Design review: a nanobody against a Pseudomonas tyrosine-type recombinase/integrase

The target is a tyrosine-type recombinase/integrase from Pseudomonas, and the sequence shown may be only one domain of it.

Target sequence: MPERDVLLLWLTHTTGLRVTELAQLEISNVLHPSGSVRSEVHLSSAITKGARARNVYLTHARCIDALKRWLDVRLQRGWGGGWI

Starting nanobody, numbered sequentially along the chain: QVQLVESGGGLVQAGGSLRLSCGASGTDDILHIMGWYRQASGKQRELVASITNFGGPEYADSVKGRFTISRDNAKNTVYLQMNSLKPEDTAVYYCKAGRVYSDTLEHYWGQGTQVTVSS

Co-folded model of the target and the binder:
């Protein structure tokens, strides 16, 4: 999925998310009920595999755009909740 | 508790136009994806068009260039502008929406509105 590959590239370069943490993200971790992308993404200790919970910040415009493009694909194809 | 109500269906001659609307009630939250499906008599329900709250539309190949989906996020309302209508567009058109709620994507359907295109 080229949209997902572009997102993963931007996330690893701009936020410091580990690959294993990326695999655990759910739609609600990145999307407000208001419909906007969350600027602060909370990583619970379950996501960090027992490490300290922490926040990462989505502030780079191209990362946000890549996330929106992937969320579009995910929502259009899945119509269900769950993992990114 | 989320309810979707379609409007704008009817009878139209081939080559004509219709505009469908679907309004949502029972929630203050955005509907993260909204779209239109249709079911002709004796056929399976098929996707016509869908659009996310970020404005990423998708269309069935059979309607590309003729139909335009749009939405008003403030009103949780989705529209389908149907131009150059053909008899094969005759179907019941259903609104469908999805909302992220408690880490799941919940889906809702409207009751449908009949579109009939006469030749």
């Amino acid at each position: 999925m080229p949209e997902r590959d572009v997102l993963l590239l931007w996330l690893t370069h701009t936020t410091g998310l580990r690959v294993t943490e990326l695999a655990q993200l759910e739609i609600s971790n990145v999307l407000h009920p208001s419909g906007s992308v969350r600027s602060e993404v909370h990583l619970s200790s379950a996501i960090t595999k027992g490490a300290r919970a922490r926040n990462v910040y989505l502030t780079h415009a191209r990362c946000i755009d890549a996330l929106k493009r992937w969320l579009d694909v995910r929502l259009q194809r899945g119509w269900g909740g769950g993992w990114i | 508790q989320v309810q979707l109500v379609e409007s704008g269906g009817g009878l139209v001659q081939a080559g004509g136009s219709l505009r469908l609307s679907c309004g949502a009630s029972g929630t203050d939250d955005i509907l993260h994806i909204m779209g239109w499906y249709r079911q002709a008599s004796g056929k399976q329900r098929e996707l016509v068009a869908s659009i996310t709250n970020f404005g990423g539309p998708e269309y069935a190949d059979s309607v590309k260039g003729r139909f335009t989906i749009s939405r008003d996020n403030a009103k949780n309302t989705v529209y389908l502008q149907m131009n150059s209508l053909k008899p094969e567009d005759t179907a019941v058109y259903y609104c469908k929406a999805g909302r992220v709620y408690s880490d799941t994507l919940e889906h809702y359907w409207g009751q449908g509105t009949q579109v009939t295109v006469s030749s």

Every structure and every binding outcome described here was computed, and none was measured in a laboratory.

Let's talk about aspartate 29 to valine, in the first binding loop (CDR1) of the nanobody: it was predicted to hurt binding badly. The parent sequence stayed as it was. Asp29 had only grazed the target's Pro33, so little direct contact was at stake. The substitution replaced a charged side chain with a smaller, greasy one, and the model could not place the variant reliably on the target. Its new contacts therefore cannot be read, and the old ones do not explain so large a loss.

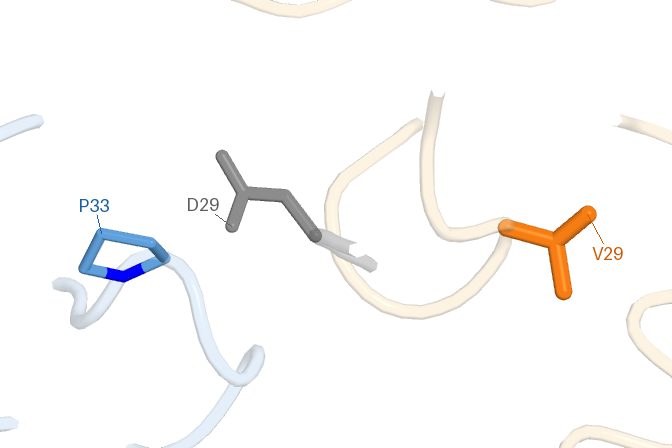
Aspartate 29 to valine, laid onto the parent pose, with the old side chain in gray, the new one in orange and the target's Pro33 in blue. The close-ups each come from a single predicted structure, whose polar contacts are dashed; a bond that most other predictions lack is treated as absent in the text.

In silico, the affinity of the variant carrying phenylalanine 54 to glutamate and leucine 105 to valine declined steeply relative to the parent sequence, which was kept. Phe54, in the second binding loop (CDR2), had lain against the target's Leu31, Gly35, Val37, Lys68 and Leu71. Leu105, in the third loop (CDR3), had rested on the target's Trp79. No dependable pose emerged for the double variant. A charged glutamate was probably a poor replacement for an aromatic ring on a largely greasy patch, even with Lys68 nearby, but the round could not separate the two substitutions.

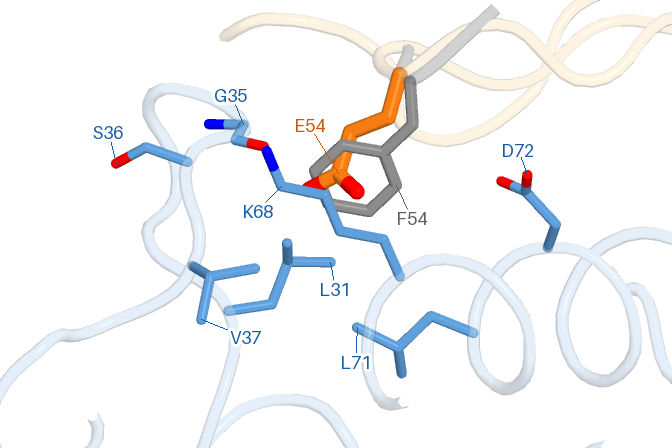
Phenylalanine 54 to glutamate, laid onto the parent pose, with the target's Leu31, Gly35, Val37, Lys68 and Leu71 among the residues drawn.

If aspartate 29 to phenylalanine was applied to the binder, binding was predicted to go down sharply, and the parent sequence was retained. This CDR1 position had made only a marginal contact with the target's Pro33. Phenylalanine offered a large aromatic surface in place of a small negative charge, yet the model again found no trustworthy placement. Valine and phenylalanine differ greatly in size, so bulk alone is unlikely to be the problem. Both remove the charge, but the contacts do not show why that would matter.

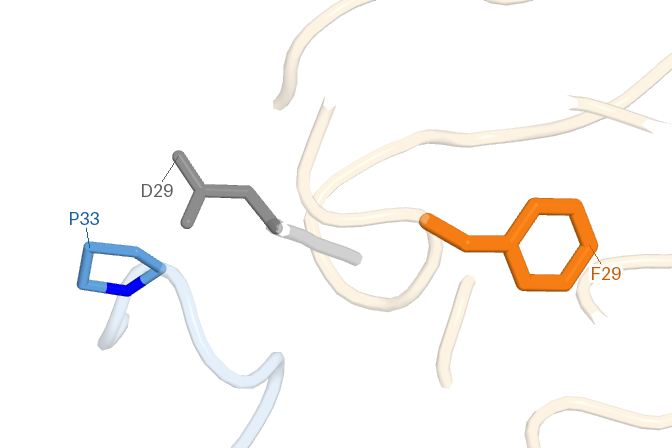
Aspartate 29 to phenylalanine, laid onto the parent pose, beside the target's Pro33.

Owing to asparagine 53 to leucine, the complex was predicted to strengthen, and the substitution was carried forward. Asn53, in CDR2, had used its side chain to hydrogen-bond to the backbone of the target's Gly35. Leu53 gave up that bond and packed against Gly35 instead. Elsewhere, the binder's His32 lost its packing on Leu31, and Asp103 lost a hydrogen bond to Ser28. The likely reason for the net gain is that greasy packing at Gly35 was worth more than the polar contact it replaced.

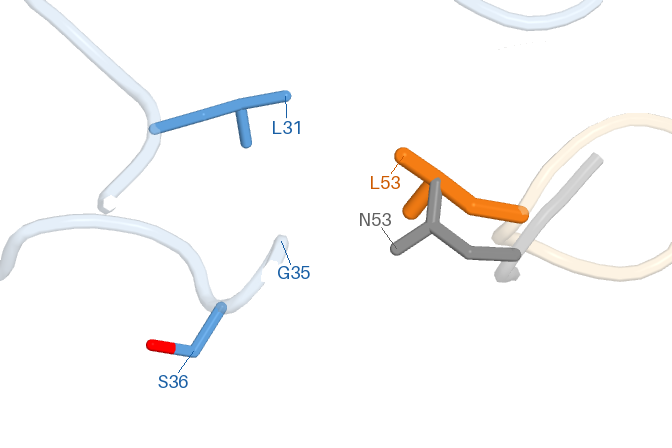
Asparagine 53 to leucine, with the target's Leu31, Gly35 and Ser36.

Glutamate 58 to leucine appeared beneficial to binding in the predictions, and it joined the parent sequence. Residue 58 lies at the far end of the CDR2 region, where Glu58 had packed against the target's Gln76. Leu58 touched the same residue, so the contact partner did not change. What changed was the character of the side chain: an uncharged, greasy leucine replaced a negative charge. A plausible inference is that leucine paid a smaller price for being pressed against the target.

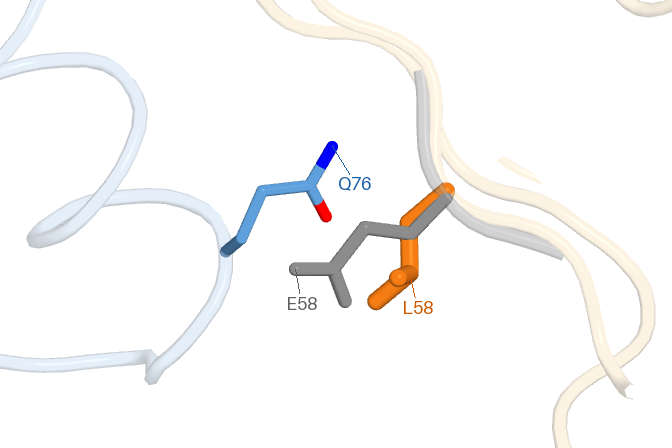
Glutamate 58 to leucine, with the target's Gln76.

The complex between the target and the glycine 56 to tyrosine variant was predicted to bind about as tightly as the parent sequence, so the substitution was not carried forward. Gly56, in CDR2, had no side chain to offer, but its backbone hydrogen-bonded to the target's Gln76. Tyr56 kept that bond and added packing on the target's Arg69 and Asp72. The extra contact brought no predicted benefit, and the contacts alone do not say why.

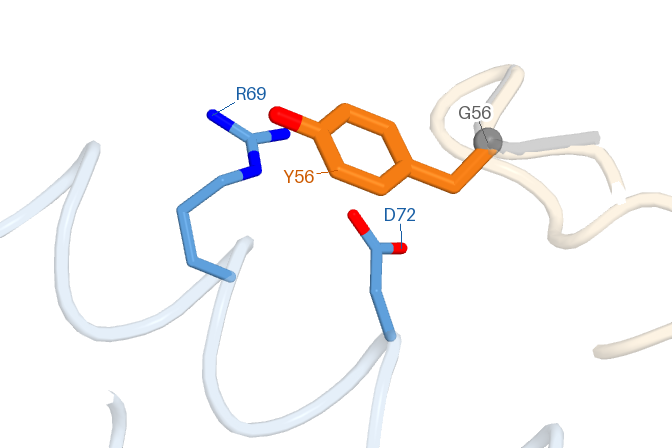
Glycine 56 to tyrosine, with the target's Arg69 and Asp72.

Let's talk about threonine 52 to lysine together with phenylalanine 54 to glutamine, both in CDR2: the pair was predicted to hurt binding severely, and the parent sequence stood. Thr52 had hydrogen-bonded to the target's Asp72 and packed against Asp72, Leu75 and Gln76. Phe54 had covered Leu31, Lys68 and Leu71. Lysine might have been expected to suit the negative Asp72, but the model produced no reliable pose. Polar glutamine probably served the greasy patch less well than the aromatic ring, though the blame cannot be divided between the two changes.

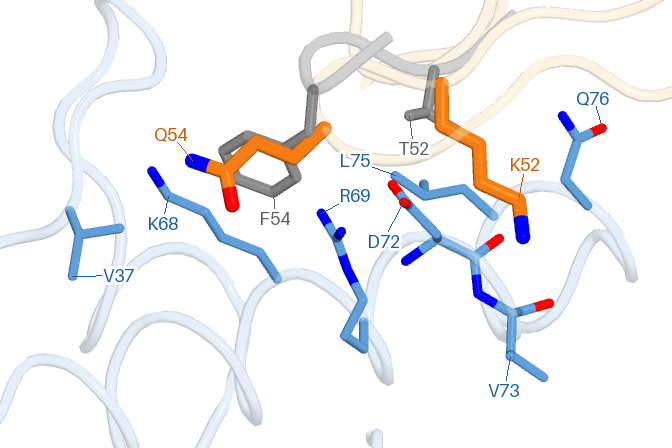
Threonine 52 to lysine and phenylalanine 54 to glutamine, laid onto the parent pose, with the target's Lys68, Asp72, Leu75 and Gln76 among the residues drawn.

In silico, the histidine 32 to valine variant's affinity fell far below that of the parent sequence, which remained in place. His32, in CDR1, had packed against the target's Ile27 and Leu75. The smaller Val32 kept Leu75 and picked up Leu31, but lost Ile27. The whole binder also shifted: Ile33 and Tyr37 gained packing on Trp79, while the backbones of Ser50 and Gly56 lost their hydrogen bonds to Gln76. Losing those bonds probably outweighed the new greasy contacts.

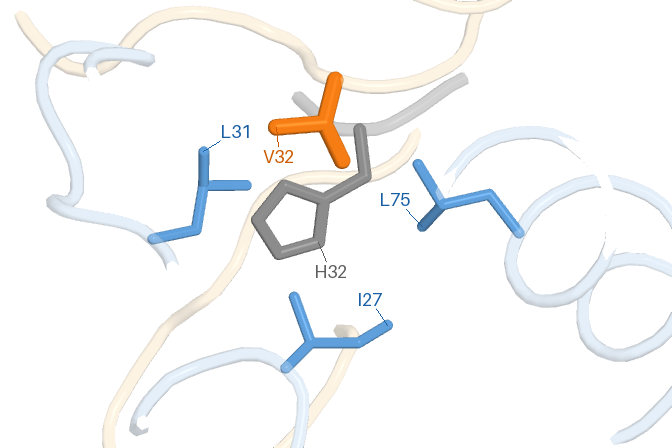
Histidine 32 to valine, with the target's Ile27, Leu31 and Leu75.

If aspartate 103 to arginine was applied to the binder, binding was predicted to stay roughly flat, and the parent sequence was left unchanged. Asp103, in CDR3, had only brushed the target's glycine stretch, Gly80 to Gly82. Arg103 reached further, packing on Glu26 and Gly81 and forming a salt bridge with Glu26. That is sensible charge pairing, yet it earned no predicted advantage. The contacts do not reveal what offset it.

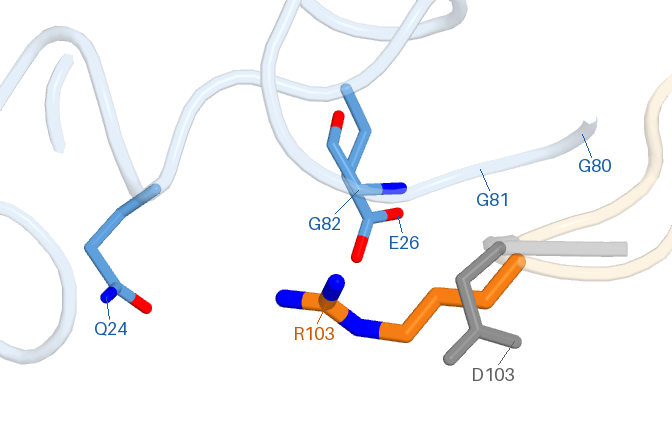
Aspartate 103 to arginine, with the target's Glu26, Gly80, Gly81 and Gly82 among the residues drawn.

Owing to histidine 32 to tryptophan combined with leucine 105 to serine, the complex was predicted to weaken, and the parent sequence was kept. Trp32 covered more of the target than His32 had, adding Leu31, His32 and Pro33 to Ile27 and Leu75, and its side chain hydrogen-bonded to the backbone of Pro33. Ser105 lost the packing of Leu105 on Gly78. The binder also moved, and its Ile30 lost a backbone hydrogen bond with Pro33 as well as packing on Ser34 and Gly35. That disruption may have cost more than the tryptophan gained, but the two substitutions were not tested apart.

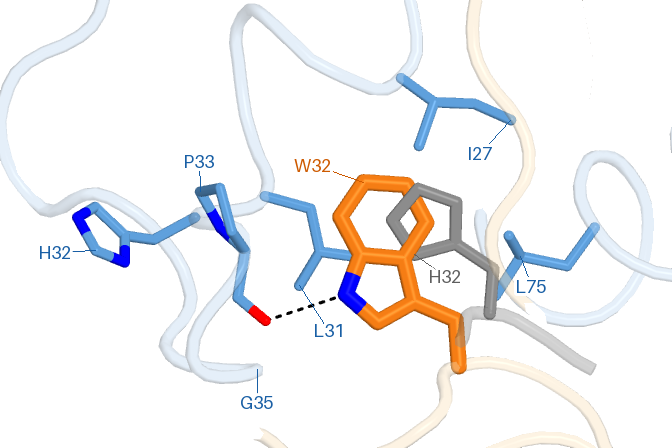
Histidine 32 to tryptophan, with the target's Ile27, Leu31, Pro33 and Leu75 among the residues drawn.

Phenylalanine 54 to leucine appeared strongly detrimental to binding in the predictions, and it was set aside. This substitution was made alone. Phe54 had packed on the target's Leu31, Lys68 and Leu71, whereas Leu54 kept the last two, gained Asp72 and lost Leu31. The pose shifted, Ile30 lost its backbone bond with Pro33, and His32 lost Ile27, despite new packing on Trp79 by other residues. Since leucine is also greasy, the likely lesson is that this spot needed the aromatic ring's size and shape, not merely a nonpolar side chain.

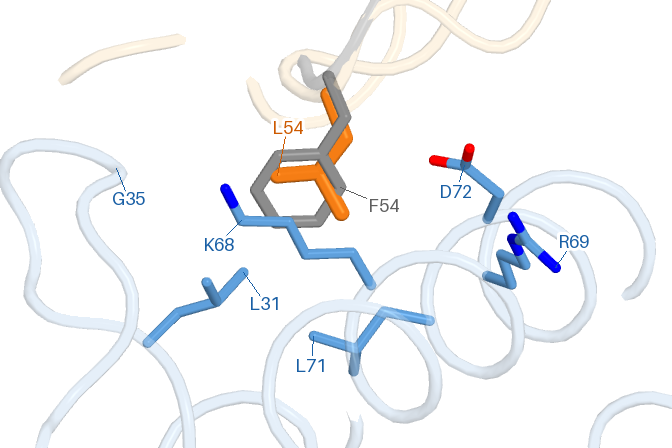
Phenylalanine 54 to leucine, with the target's Leu31, Lys68, Leu71 and Asp72 among the residues drawn.

The complex between the target and the variant with isoleucine 33 to phenylalanine and leucine 105 to proline was predicted to bind far less tightly than the parent sequence, which was retained. Ile33, in CDR1, had packed on the target's Leu75 and Gln76; Phe33 moved to Trp79. Pro105 made only a slight contact with Gly78, where Leu105 had packed. As the pose shifted, Ser50 lost both its backbone and side-chain hydrogen bonds to Gln76. Losing that polar anchor is a likely contributor, though neither substitution can be singled out.

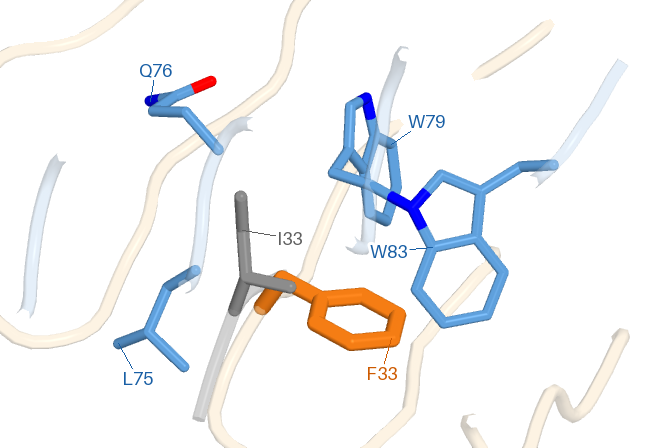
Isoleucine 33 to phenylalanine, with the target's Leu75, Gln76 and Trp79 among the residues drawn.

Let's talk about glycine 56 to proline with leucine 58 to phenylalanine: the pair was predicted to hurt binding greatly, and the parent sequence did not change. Pro56 lost the backbone hydrogen bond to the target's Gln76 and touched Asp72 and Gln76 only lightly. Phe58 likewise lost most of Leu58's packing on Gln76. Ser50's backbone bond to Gln76 disappeared too, while Gly55 gained one to Asp72. The weakened hold on Gln76 probably mattered, but the effects of rigid proline and bulky phenylalanine remain entangled.

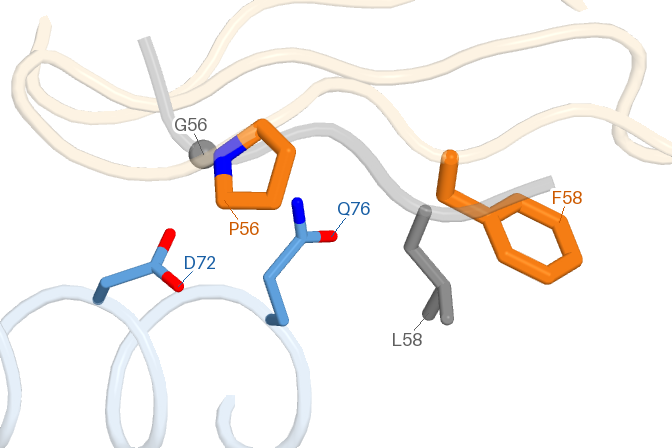
Glycine 56 to proline and leucine 58 to phenylalanine, with the target's Asp72 and Gln76.

In silico, the valine 100 to leucine variant's affinity declined relative to the parent sequence, so valine stayed. Val100, in CDR3, had packed on the target's Ile27. The larger Leu100 kept that contact and added Leu75 and Trp83. Other residues also gained packing, on Trp79 and Asp72, while Leu105 lost its contact with Gly78. On contacts alone this looked like an improvement, so they do not explain the predicted loss.

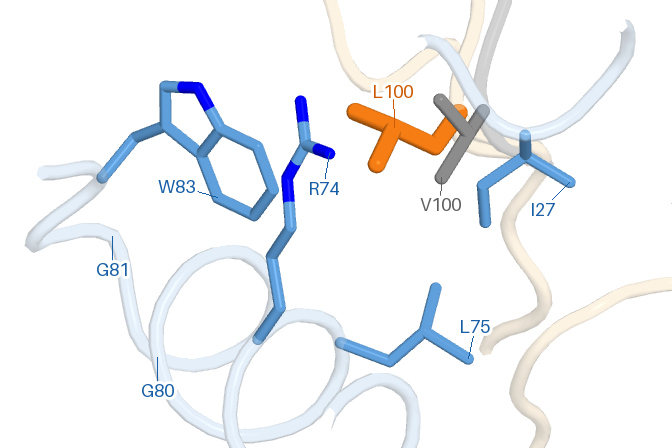
Valine 100 to leucine, with the target's Ile27, Leu75 and Trp83 among the residues drawn.

If threonine 52 to proline and glycine 56 to histidine were applied to the binder, binding was predicted to stay about level, and neither was carried forward. Pro52 still packed on the target's Asp72, Leu75 and Gln76 but lost Thr52's hydrogen bond to Asp72. His56 packed on Arg69 and Asp72 and formed its own side-chain hydrogen bond to Asp72, while its backbone bonded to both Asp72 and Gln76. One polar contact may have made up for the other, although the pair was not separated.

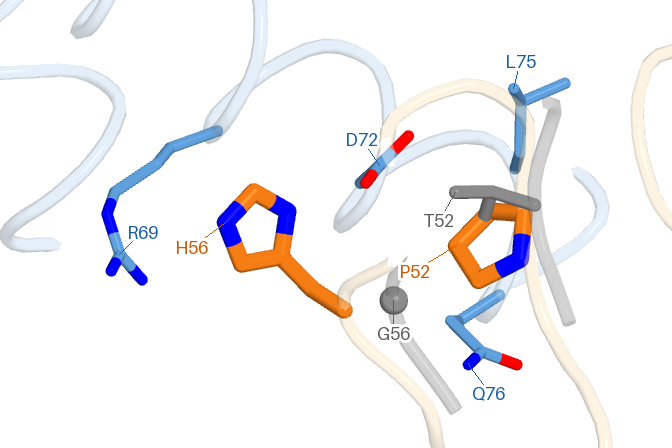
Threonine 52 to proline and glycine 56 to histidine, with the target's Arg69, Asp72, Leu75 and Gln76.

Owing to serine 50 to aspartate and glycine 56 to threonine, both in CDR2, the complex was predicted to strengthen, and both entered the parent sequence. Asp50 kept a side-chain hydrogen bond to the target's Gln76, though the backbone bond that Ser50 had made was gone. Thr56 retained its backbone bond to Gln76 and added packing and a side-chain hydrogen bond on Asp72. The small polar threonine plausibly helped through that new bond, but the share owed to each substitution is unknown.

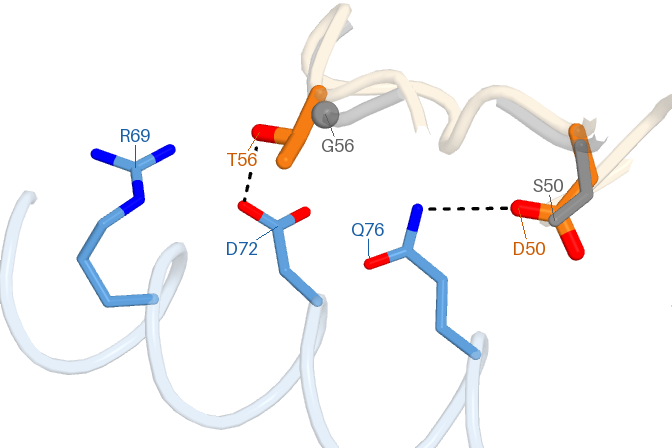
Serine 50 to aspartate and glycine 56 to threonine, with the target's Arg69, Asp72 and Gln76.

That sequence was the overall best, and it was predicted to bind far better than the starting nanobody. It differs from the start by leucine 53, leucine 58, aspartate 50 and threonine 56, all in the CDR2 region.

Best design: QVQLVESGGGLVQAGGSLRLSCGASGTDDILHIMGWYRQASGKQRELVADITLFGTPLYADSVKGRFTISRDNAKNTVYLQMNSLKPEDTAVYYCKAGRVYSDTLEHYWGQGTQVTVSS

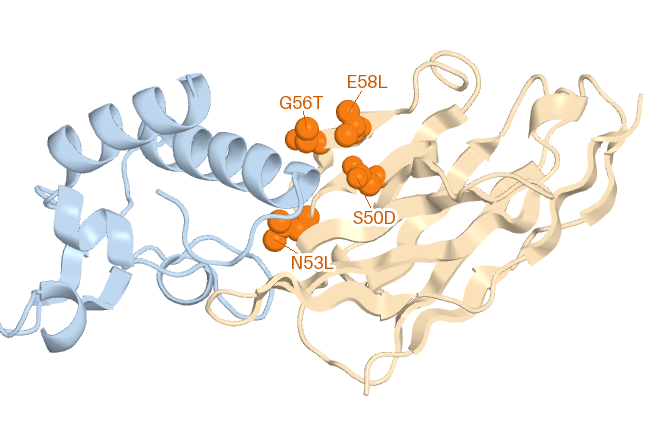
The whole final complex, with the target in pale blue, the binder in pale orange and the side chains that differ from the start as orange spheres.

For this target, the predictions favored a CDR2-centered interface. Position 54 wanted phenylalanine over Leu31, Lys68 and Leu71: leucine alone failed badly, and glutamate and glutamine fared no better in paired changes. Leucine suited position 53 against Gly35 and position 58 against Gln76. Around Gln76 and Asp72, small polar side chains at 50, 52 and 56 made useful hydrogen bonds, although aspartate 50 and threonine 56 were credited only as a pair. At 56, extra bulk from tyrosine added nothing, and proline is best avoided, with the caution that it was tested beside another change.

In CDR1, the predictions favored keeping Asp29, for reasons the contacts do not show, and His32, whose replacements came with a shifted pose. Ile33 is also a sensible residue to keep, though its only test was a paired one. In CDR3, Val100 was preferred to leucine, and Leu105 is worth keeping with less certainty, since every change there came with another. Position 103 tolerated arginine, but its salt bridge to Glu26 brought no predicted gain. The broader caution is that new contacts did not guarantee better predicted binding, particularly when the binder shifted and lost its hydrogen bonds to Gln76 or Pro33.